# Fitting an antibody to a Clostridium DUF1540 protein

A site built mostly from loops poses a mixed chemical problem: aromatic rings need covering, while the charges and backbone groups beside them need polar partners. Such a site, on a DUF1540 domain-containing protein from Clostridium, was the target for this antibody Fv. The structures were modelled, so every effect on binding is a prediction rather than a measurement.

Target sequence: MAKLNCSVKNCTNNYDSYCCINEIKVVGAQASASEATCCENFQESEDAFTNNIQTPNINLSINCEATNCNHNSNCTCEADYVDINGAWAYECGETKCSSFSCK

Starting antibody: VH: QVQLVQSGAEVKKPGSSVKVSCKASGGTFSRVLLNWVRQAPGQGLEWMGGIDPTRDRTNYAQKFQGRVTITADKSTSTAYMELSSLRSEDTAVYYCARLGAETEDNYDDRGVWGQGTTVTVSS VL: QSVLTQPPSASGTPGQRVTISCSGSSSIMGYGYLNWYQQLPGTAPKLLIYDDKNRLSGVPDRFSGSKSGTSASLAISGLQSEDEADYYCAALIVRDVLEVFGGGIKLTVL

Co-folded model of the target and the binder:
């Protein structure tokens, strides 16, 4: 479990920089930098924000395909804190794990 | 660097319409939002509506719904705001503003405002 | 429709630190990227702070933004006479193509 800060407020799962699902997957198996990663669970919201308020999670499970990351152990993120960035993202590829640390 | 140049001042009679243009130079309408914000004399900023040209999505403040139309022409990098059924209380300076995600080409371009267009509604 | 609340005015003397506040509903503040705009008399507004705390290129370090819960603040340290202006907070909800403005605050430098 990790504390997540996610600046991707365009995501239907985002509320106040928290994630409202309890498990995410970071993809980018060949990543050597943060920009080559993204949050697979990103989904652009189509509804008014008042109709989509969900329960935010302070901590969640993070699966991660980026095996070049220092925090990756058996495709699970073991960092205490993870930042997902991509303000104004309209698709998954515009998000990134900014906590990625290349071995 | 992006600049927004708006059309010139207008004097209009009540009941007529005004269409203000906003042309971007030095940039594109990709991954930006274009807002229209007005300011009556001595008053604060009032959001009228905006457009996302990439998503072809437009939204309007409820106060202006039915009277305002916002459009964008990506080929000319020009946005338009048309306000119909003008009243004296529509006298204001009308601004366009461009808000965009950071790219290498817009370090200073993330939030650019036009110079404003004064619209005066009087009989 | 929800609005952002700002005090109508603030003042300070050169060299002081001034904090300008902004508050709104949990939905507006929870889904919005908070922007701060400066408007000098007779001019168009300009962006100072975007996405809650990021300074636009060319904005002095003495300007800083923060947001916590339903409240946000713009802090100006080392106040200068050219900082006398109107300041607006705004919450930008990108997915809805919506920007919700505060009423503005007139900052006077004595």
């Amino acid at each position: 479990m990790a504390k997540l800060n996610c600046s991707v407020k365009n995501c239907t799962n985002n509320y106040d920089s928290y994630c409202c699902i309890n498990e995410i997957k970071v993809v980018g198996a060949q990543a050597s930098a943060s920009e080559a990663t993204c949050c697979e669970n990103f989904q652009e919201s189509e509804d008014a924000f008042t109709n989509n308020i969900q329960t935010p999670n302070i901590n969640l499970s993070i699966n991660c395909e980026a095996t070049n990351c220092n925090h990756n152990s058996n495709c699970t993120c073991e960092a205490d804190y993870v930042d997902i960035n991509g303000a104004w993202a309209y698709e998954c590829g515009e998000t990134k794990c900014s906590s990625f640390s290349c071995k | 660097q992006v600049q927004l140049v708006q059309s010139g001042a207008e004097v209009k009679k009540p009941g007529s319409s005004v269409k203000v243009s906003c042309k971007a130079s030095g940039g594109t309408f990709s991954r930006v939002l274009l807002n229209w914000v007005r300011q009556a004399p001595g008053q604060g900023l009032e959001w009228m509506g905006g457009i996302d040209p990439t998503r072809d999505r437009t939204n309007y403040a409820q106060k202006f719904q039915g009277r305002v139309t916002i459009t964008a022409d990506k080929s000319t990098s020009t946005a338009y705001m048309e306000l119909s059924s003008l009243r004296s209380e529509d006298t204001a300076v009308y601004y366009c503003a461009r808000l965009g995600a950071e790219t290498e080409d817009n370090y200073d371009d993330r939030g650019v405002w036009g110079q404003g267009t004064t619209v005066t509604v009087s009989s | 429709q929800s609005v952002l609340t700002q005090p109508p005015s603030a003042s300070g003397t050169p060299g002081q630190r001034v904090t300008i506040s902004c508050s709104g509903s949990s939905s507006i503040m929870g889904y919005g990227y908070l922007n701060w705009y400066q408007q000098l008399p007779g001019t168009a507004p300009k962006l100072l702070i975007y996405d809650d705390k990021n300074r636009l290129s060319g904005v002095p370090d003495r300007f800083s933004g923060s947001k916590s819960g339903t409240s946000a603040s713009l802090a100006i340290s080392g106040l200068q006479s050219e900082d006398e202006a109107d300041y607006y907070c705004a919450a930008l909800i990108v997915r809805d193509v919506l920007e919700v403005f505060g009423g503005g605050i007139k900052l006077t430098v004595l």

Numbering runs sequentially along each chain. Antibody residues are marked heavy or light, and all others belong to the target. Each mutant was compared with the parent sequence, meaning the best design up to that point.

## Heavy Arg55Tyr + heavy Gly100Asn + light Ser26Gly

With these changes, predicted binding came out about equal to that of the parent sequence, which was kept. Heavy Tyr55 still lay against Tyr90 but gave up the salt bridge to Glu44. Heavy Arg57 took over that bridge, perhaps compensating. Heavy Asn100 only grazed Trp88, like the glycine before it, and light Gly26 preserved the backbone hydrogen bond to Tyr15.

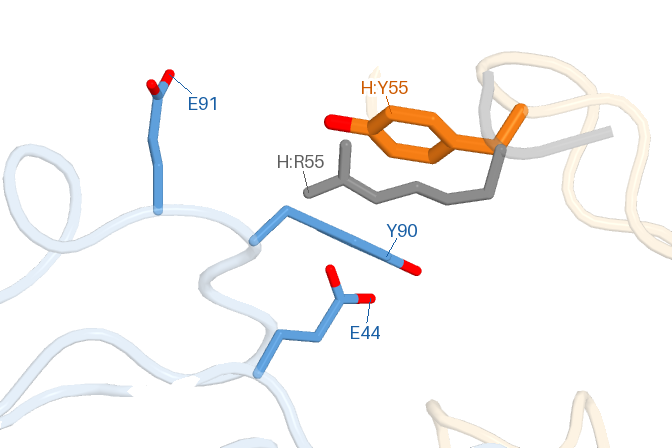
Heavy Arg55Tyr is shown with the old side chain gray, the new one orange, and target Glu44, Tyr90 and Glu91 blue. In every panel, a dashed line is a polar contact in that particular model; a bond that most other predictions lack is treated as absent in the text.

## Heavy Arg31Val + heavy Ala101Val + light Tyr31Trp

In terms of predicted binding, this mutant was a step backward and was dropped. Heavy Val31 lost the arginine's contact with Tyr90 and its salt bridges to Glu91 and Glu94, while heavy Val101 met Ala87 instead of Trp88. Light Trp31 left Tyr15 and Phe49 for Lys9, Asn10 and Ser45. The whole antibody shifted, and no single change could be blamed.

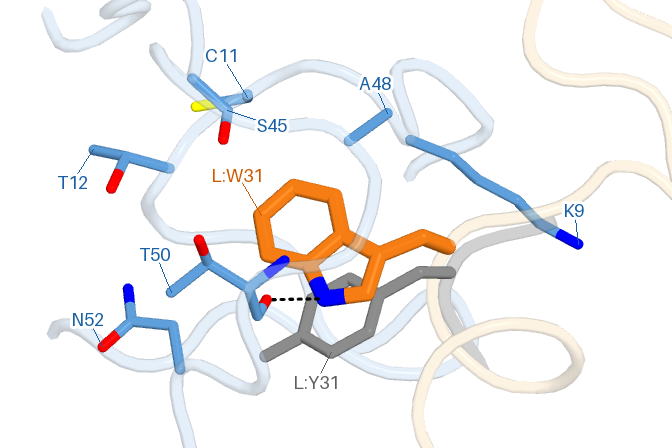
Light Tyr31Trp is shown with target residues including Lys9 and Ser45.

## Light Ser27Thr

What light Ser27Thr produced was essentially unaltered predicted binding, so the parent sequence stood. The serine had rested against Phe49, whereas threonine only brushed Asn51, suggesting that the original contact mattered little.

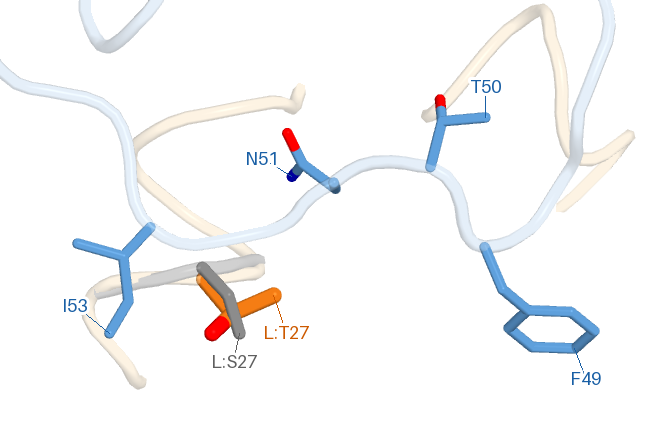
Light Ser27Thr is shown with target Phe49, Thr50, Asn51 and Ile53.

## Heavy Arg31Gln + heavy Asp52Asn + light Tyr33Asn

This mutant reduced predicted binding and was set aside. Light Tyr33 had hydrogen-bonded to the backbone of Ser7, Lys9 and Trp88 while touching Lys9 and Ala87. The shorter asparagine kept only the packing against Lys9. Heavy Gln31 traded salt bridges and Tyr90 contact for a hydrogen bond to Glu94, and heavy Asn52 still hydrogen-bonded to Tyr90 but no longer packed there.

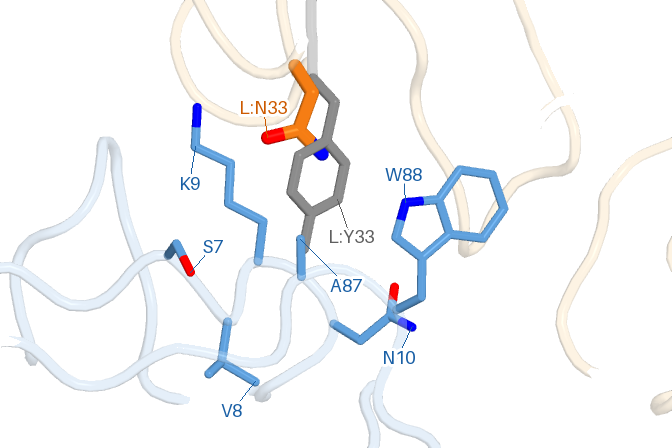
Light Tyr33Asn is shown with target residues including Ser7, Lys9 and Trp88.

## Light Gly30Pro + light Ile93Asp + light Val94Asp

These changes greatly weakened predicted affinity and were discarded. In the parent sequence, light Gly30 had shared a backbone hydrogen bond with Asp16, light Ile93 had met Phe49, and light Val94 had met Trp88. The mutant could not be placed reliably, so explanations remained tentative: proline lacks a backbone NH, and burying carboxylates against aromatic rings is usually costly.

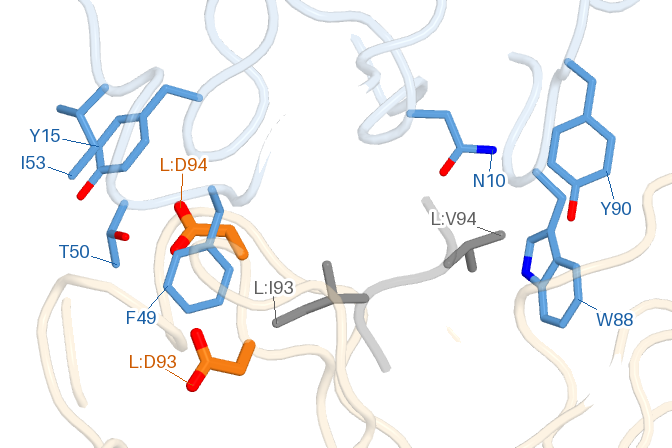
Light Val94Asp + light Ile93Asp are overlaid on the earlier design's pose, with target residues including Phe49 and Trp88.

## Heavy Arg57Leu + light Tyr31Glu

With this pair, computed binding came out far weaker, and the parent sequence stayed. Light Tyr31 had lain against Tyr15 and Phe49, while heavy Arg57 had no lasting contact. No dependable bound arrangement emerged. Both changes made the antibody more negative, which may have suited this acidic target poorly.

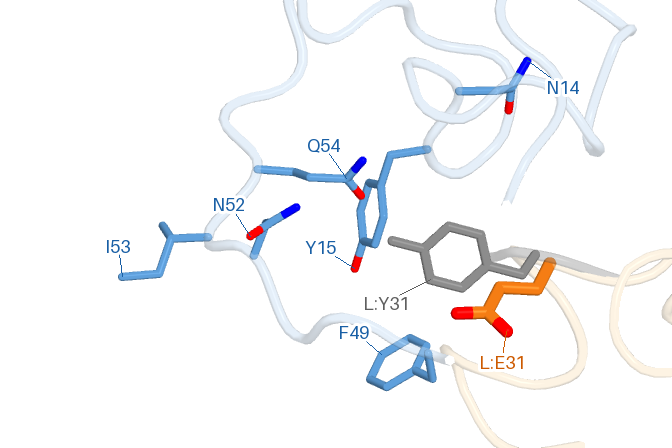
Light Tyr31Glu is shown with target residues including Tyr15 and Phe49.

## Light Tyr31Arg + light Ile93Phe

For predicted binding, this pair was an improvement, and the mutant became the parent sequence. Light Arg31 exchanged packing against Tyr15 and Phe49 for a hydrogen bond to Gln54, and light Phe93 settled on Ala48 rather than Phe49. Light Tyr33 also gained a hydrogen bond to Asn10. The long, positive donor and the larger nonpolar side chain could each have helped.

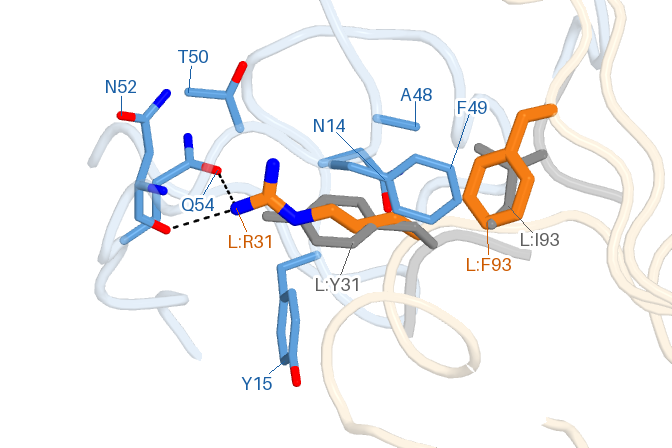
Light Tyr31Arg + light Ile93Phe are shown with target residues including Ala48, Phe49 and Gln54.

## Light Tyr33Gly + light Leu92Ile

What these changes produced was weaker modelled binding, so neither was kept. Light Gly33 scarcely reached Lys9, whereas tyrosine had engaged Lys9, Asn10, Ala87 and Trp88 through packing and hydrogen bonds. Light Ile92 lost the leucine's contact with Trp88, so both changes probably left that ring less covered.

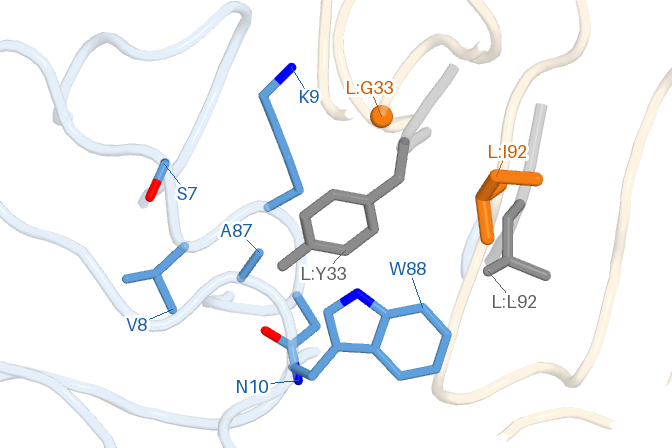
Light Tyr33Gly + light Leu92Ile are shown with target residues including Lys9, Asn10 and Trp88.

## Heavy Arg31Lys + heavy Gly100Ala

This mutant did essentially nothing to predicted binding and was not adopted. Heavy Lys31 lost contact with Tyr90 but retained the positive charge and the salt bridge to Glu94. Heavy Ala100, like glycine, remained at the fringe of Trp88.

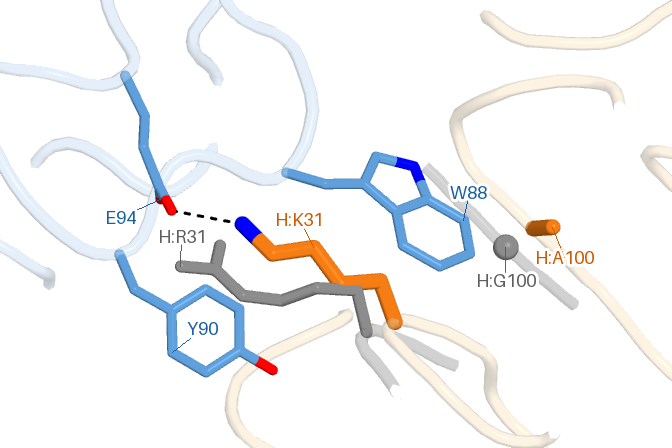
Heavy Arg31Lys + heavy Gly100Ala are shown with target Trp88, Tyr90 and Glu94.

## Heavy Ala101Lys

Heavy Ala101Lys improved predicted affinity and was carried forward. Alanine had simply touched Trp88, whereas lysine kept that contact and added a salt bridge to Glu94. Although some contacts elsewhere rearranged, the likely benefit lay in lysine's two parts: a hydrocarbon stretch suited to the ring, and a charged tip able to reach the acid.

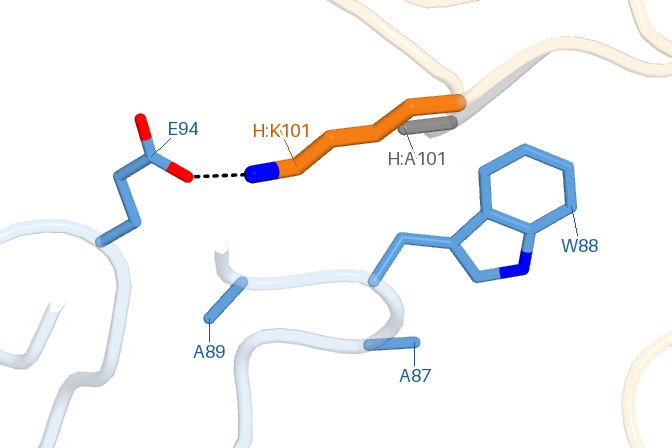
Heavy Ala101Lys is shown with target Ala87, Trp88, Ala89 and Glu94.

## Light Asp96Asn

With light Asp96Asn, computed binding came out level with the parent sequence, which was retained. Asparagine kept the packing and hydrogen bond at Ala48 and added a bond to the Glu46 backbone. New hydrogen bonds often just replace bonds to water, which may explain the lack of gain.

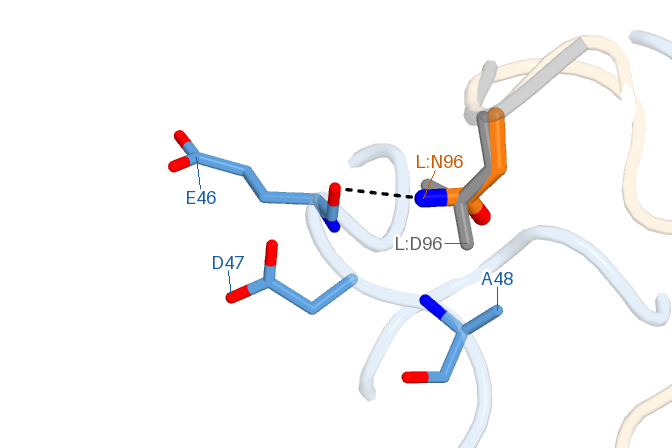
Light Asp96Asn is shown with target Glu46, Asp47 and Ala48.

## Heavy Gly100Glu + heavy Asn106Asp + light Val97Pro

In terms of modelled binding, this mutant was an improvement, and it became the parent sequence. Direct contacts did not explain why: heavy position 100 still only skimmed Trp88, and the other two made no stable contact before or after. Among the rearrangements elsewhere, heavy Arg57 gained a salt bridge to Asp47 and light Val94 reached Asn10, so the effect may have come through loop shape.

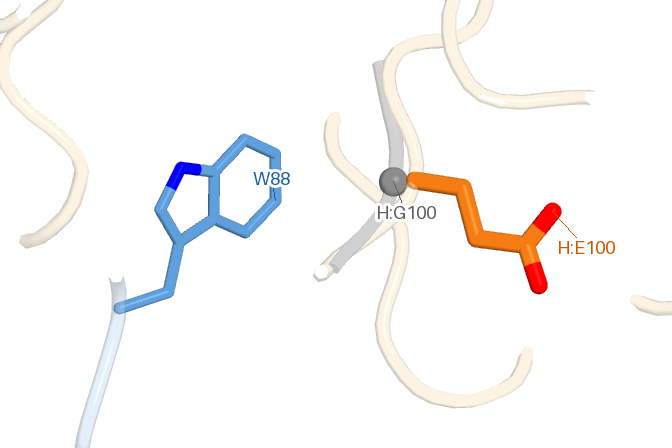
Heavy Gly100Glu is shown with target Trp88.

## Heavy Glu104Asp

What heavy Glu104Asp produced was much the same predicted binding, and it was not kept. Shortening the side chain removed a close approach to the similarly charged Glu35, so that repulsion had apparently cost little.

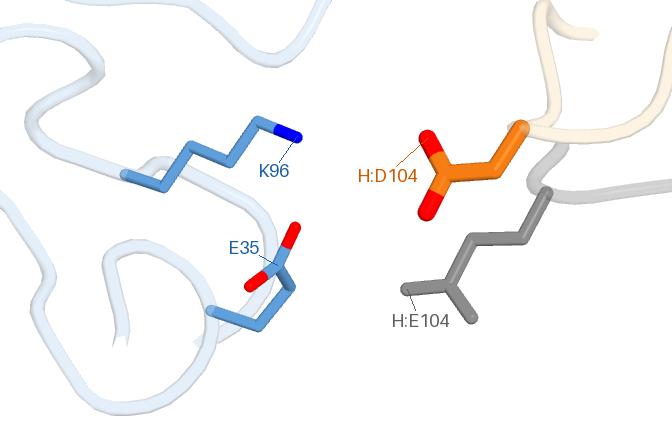
Heavy Glu104Asp is shown with target Glu35 and Lys96.

## Light Ser26Gly + light Arg95Pro

What this mutant did to expected binding was reduce it, and the parent sequence stood. Light Pro95 touched Glu44 and Ser45 but could not replace the arginine's salt bridge to Asp47. Heavy Arg57 also left Asp47, turning to Glu46, and light Gly26 lost most of the serine's contact with Tyr15.

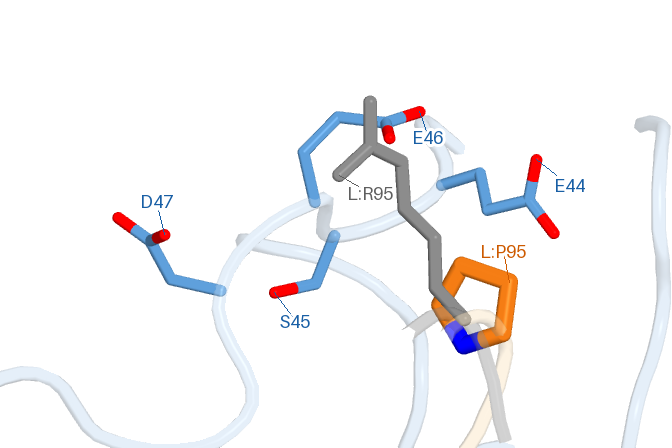
Light Arg95Pro is shown with target Glu44, Ser45, Glu46 and Asp47.

## Heavy Arg31Tyr + heavy Glu102Asp + light Ser27Arg

These changes left predicted affinity about where it was and were not adopted. Heavy Tyr31 lost the Glu94 salt bridge and most contact with Tyr90. Light Arg27, replacing a serine that had hardly reached Ala48, lay against Phe49 and hydrogen-bonded to the Asn51 backbone. Heavy Asp102 gained only a glancing contact with Ala87. Gains and losses may have cancelled, or each may have been minor.

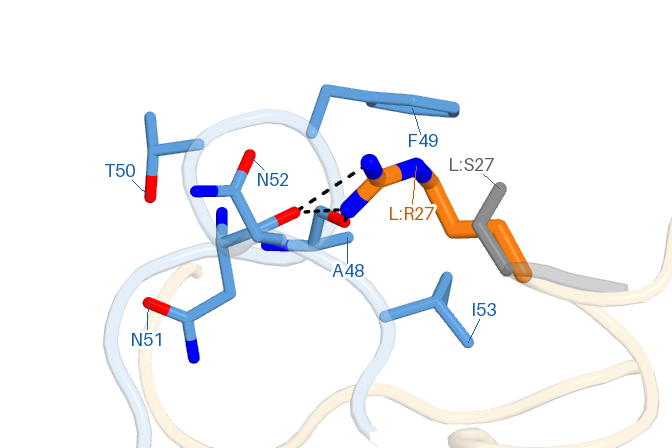
Light Ser27Arg is shown with target residues including Ala48, Phe49 and Asn51.

## Light Arg95Lys

With light Arg95Lys, modelled binding came out about equal, and arginine stayed. Lysine still rested against Glu44 and formed its salt bridge with Glu46 instead of Asp47. This acidic loop seemed to accept either long, positive side chain.

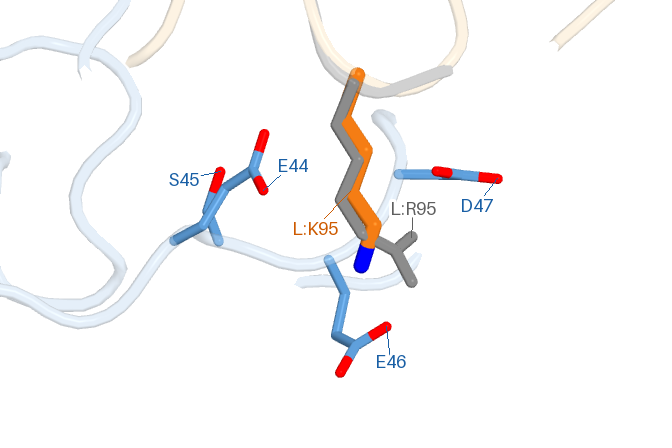
Light Arg95Lys is shown with target Glu44, Ser45, Glu46 and Asp47.

## Light Arg31His + light Tyr33Phe + light Arg95Leu

For predicted binding, this mutant was a step backward and was dropped. Light Phe33 preserved the ring's packing but, lacking the hydroxyl, made none of the tyrosine's hydrogen bonds. Light His31 exchanged the Asn14 backbone bond and Asn52 contact for packing against Tyr15 and Asn51. Light Leu95 touched Glu46 but gave up Glu44 and the Asp47 salt bridge. Any of these losses could have contributed.

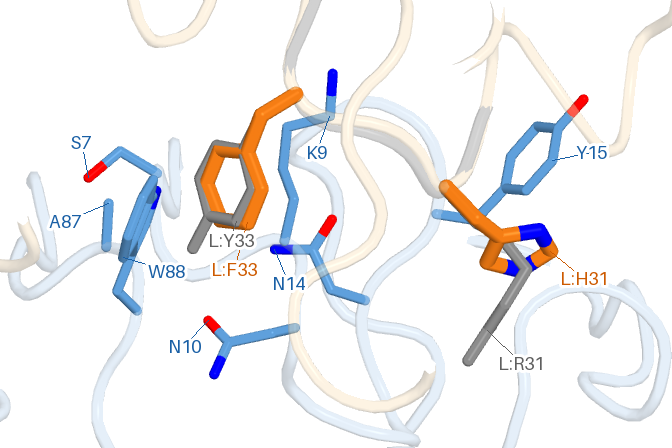
Light Tyr33Phe + light Arg31His are shown with target residues including Lys9, Asn10, Asn14 and Trp88.

## The resulting antibody

The best design carried heavy Gly100Glu + heavy Ala101Lys + heavy Asn106Asp + light Tyr31Arg + light Ile93Phe + light Val97Pro. It was predicted to bind far better than the starting antibody, and its interface was modelled with confidence.

Final sequence: VH: QVQLVQSGAEVKKPGSSVKVSCKASGGTFSRVLLNWVRQAPGQGLEWMGGIDPTRDRTNYAQKFQGRVTITADKSTSTAYMELSSLRSEDTAVYYCARLEKETEDDYDDRGVWGQGTTVTVSS VL: QSVLTQPPSASGTPGQRVTISCSGSSSIMGRGYLNWYQQLPGTAPKLLIYDDKNRLSGVPDRFSGSKSGTSASLAISGLQSEDEADYYCAALFVRDPLEVFGGGIKLTVL

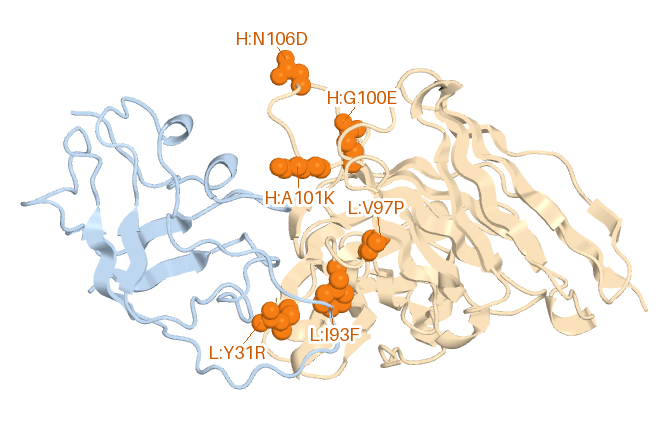
The final complex is shown with the target pale blue, the antibody pale orange, and side chains that differ from the start as orange spheres.

## What this target wants from a binder

The predictions favored nonpolar cover for the target's aromatic rings. Heavy Leu33, heavy Leu99, light Leu92 and light Val94 gathered around Trp88, while light Ile28, light Leu98 and light Phe93 covered the Ala48 and Phe49 patch. Heavy Arg31, heavy Asp52 and heavy Arg55 held Tyr90.

They also favored long, positive side chains near the target's acids. Heavy Lys101, bridging to Glu94, was the only gain traced to a single change. Light position 95 accepted arginine or lysine, whereas the charge at heavy position 31 appeared replaceable.

Light position 33 seemed to need tyrosine's ring and hydroxyl together: every mutant that replaced it fared worse, though each carried other changes. Arginine was favored at light position 31 alongside light Phe93. Nearby, light Gly30 and light Gly32 supplied backbone hydrogen bonds, and light Asp52 paired with Lys9.

The predictions argued most strongly against combinations that put acids at light positions 31, 93 or 94, facing aromatic rings, and also disfavored those that removed the charge at light position 95. Acids were accepted at heavy positions 100 and 106, which made little or no contact, so the placement of a charge appeared to matter more than the total.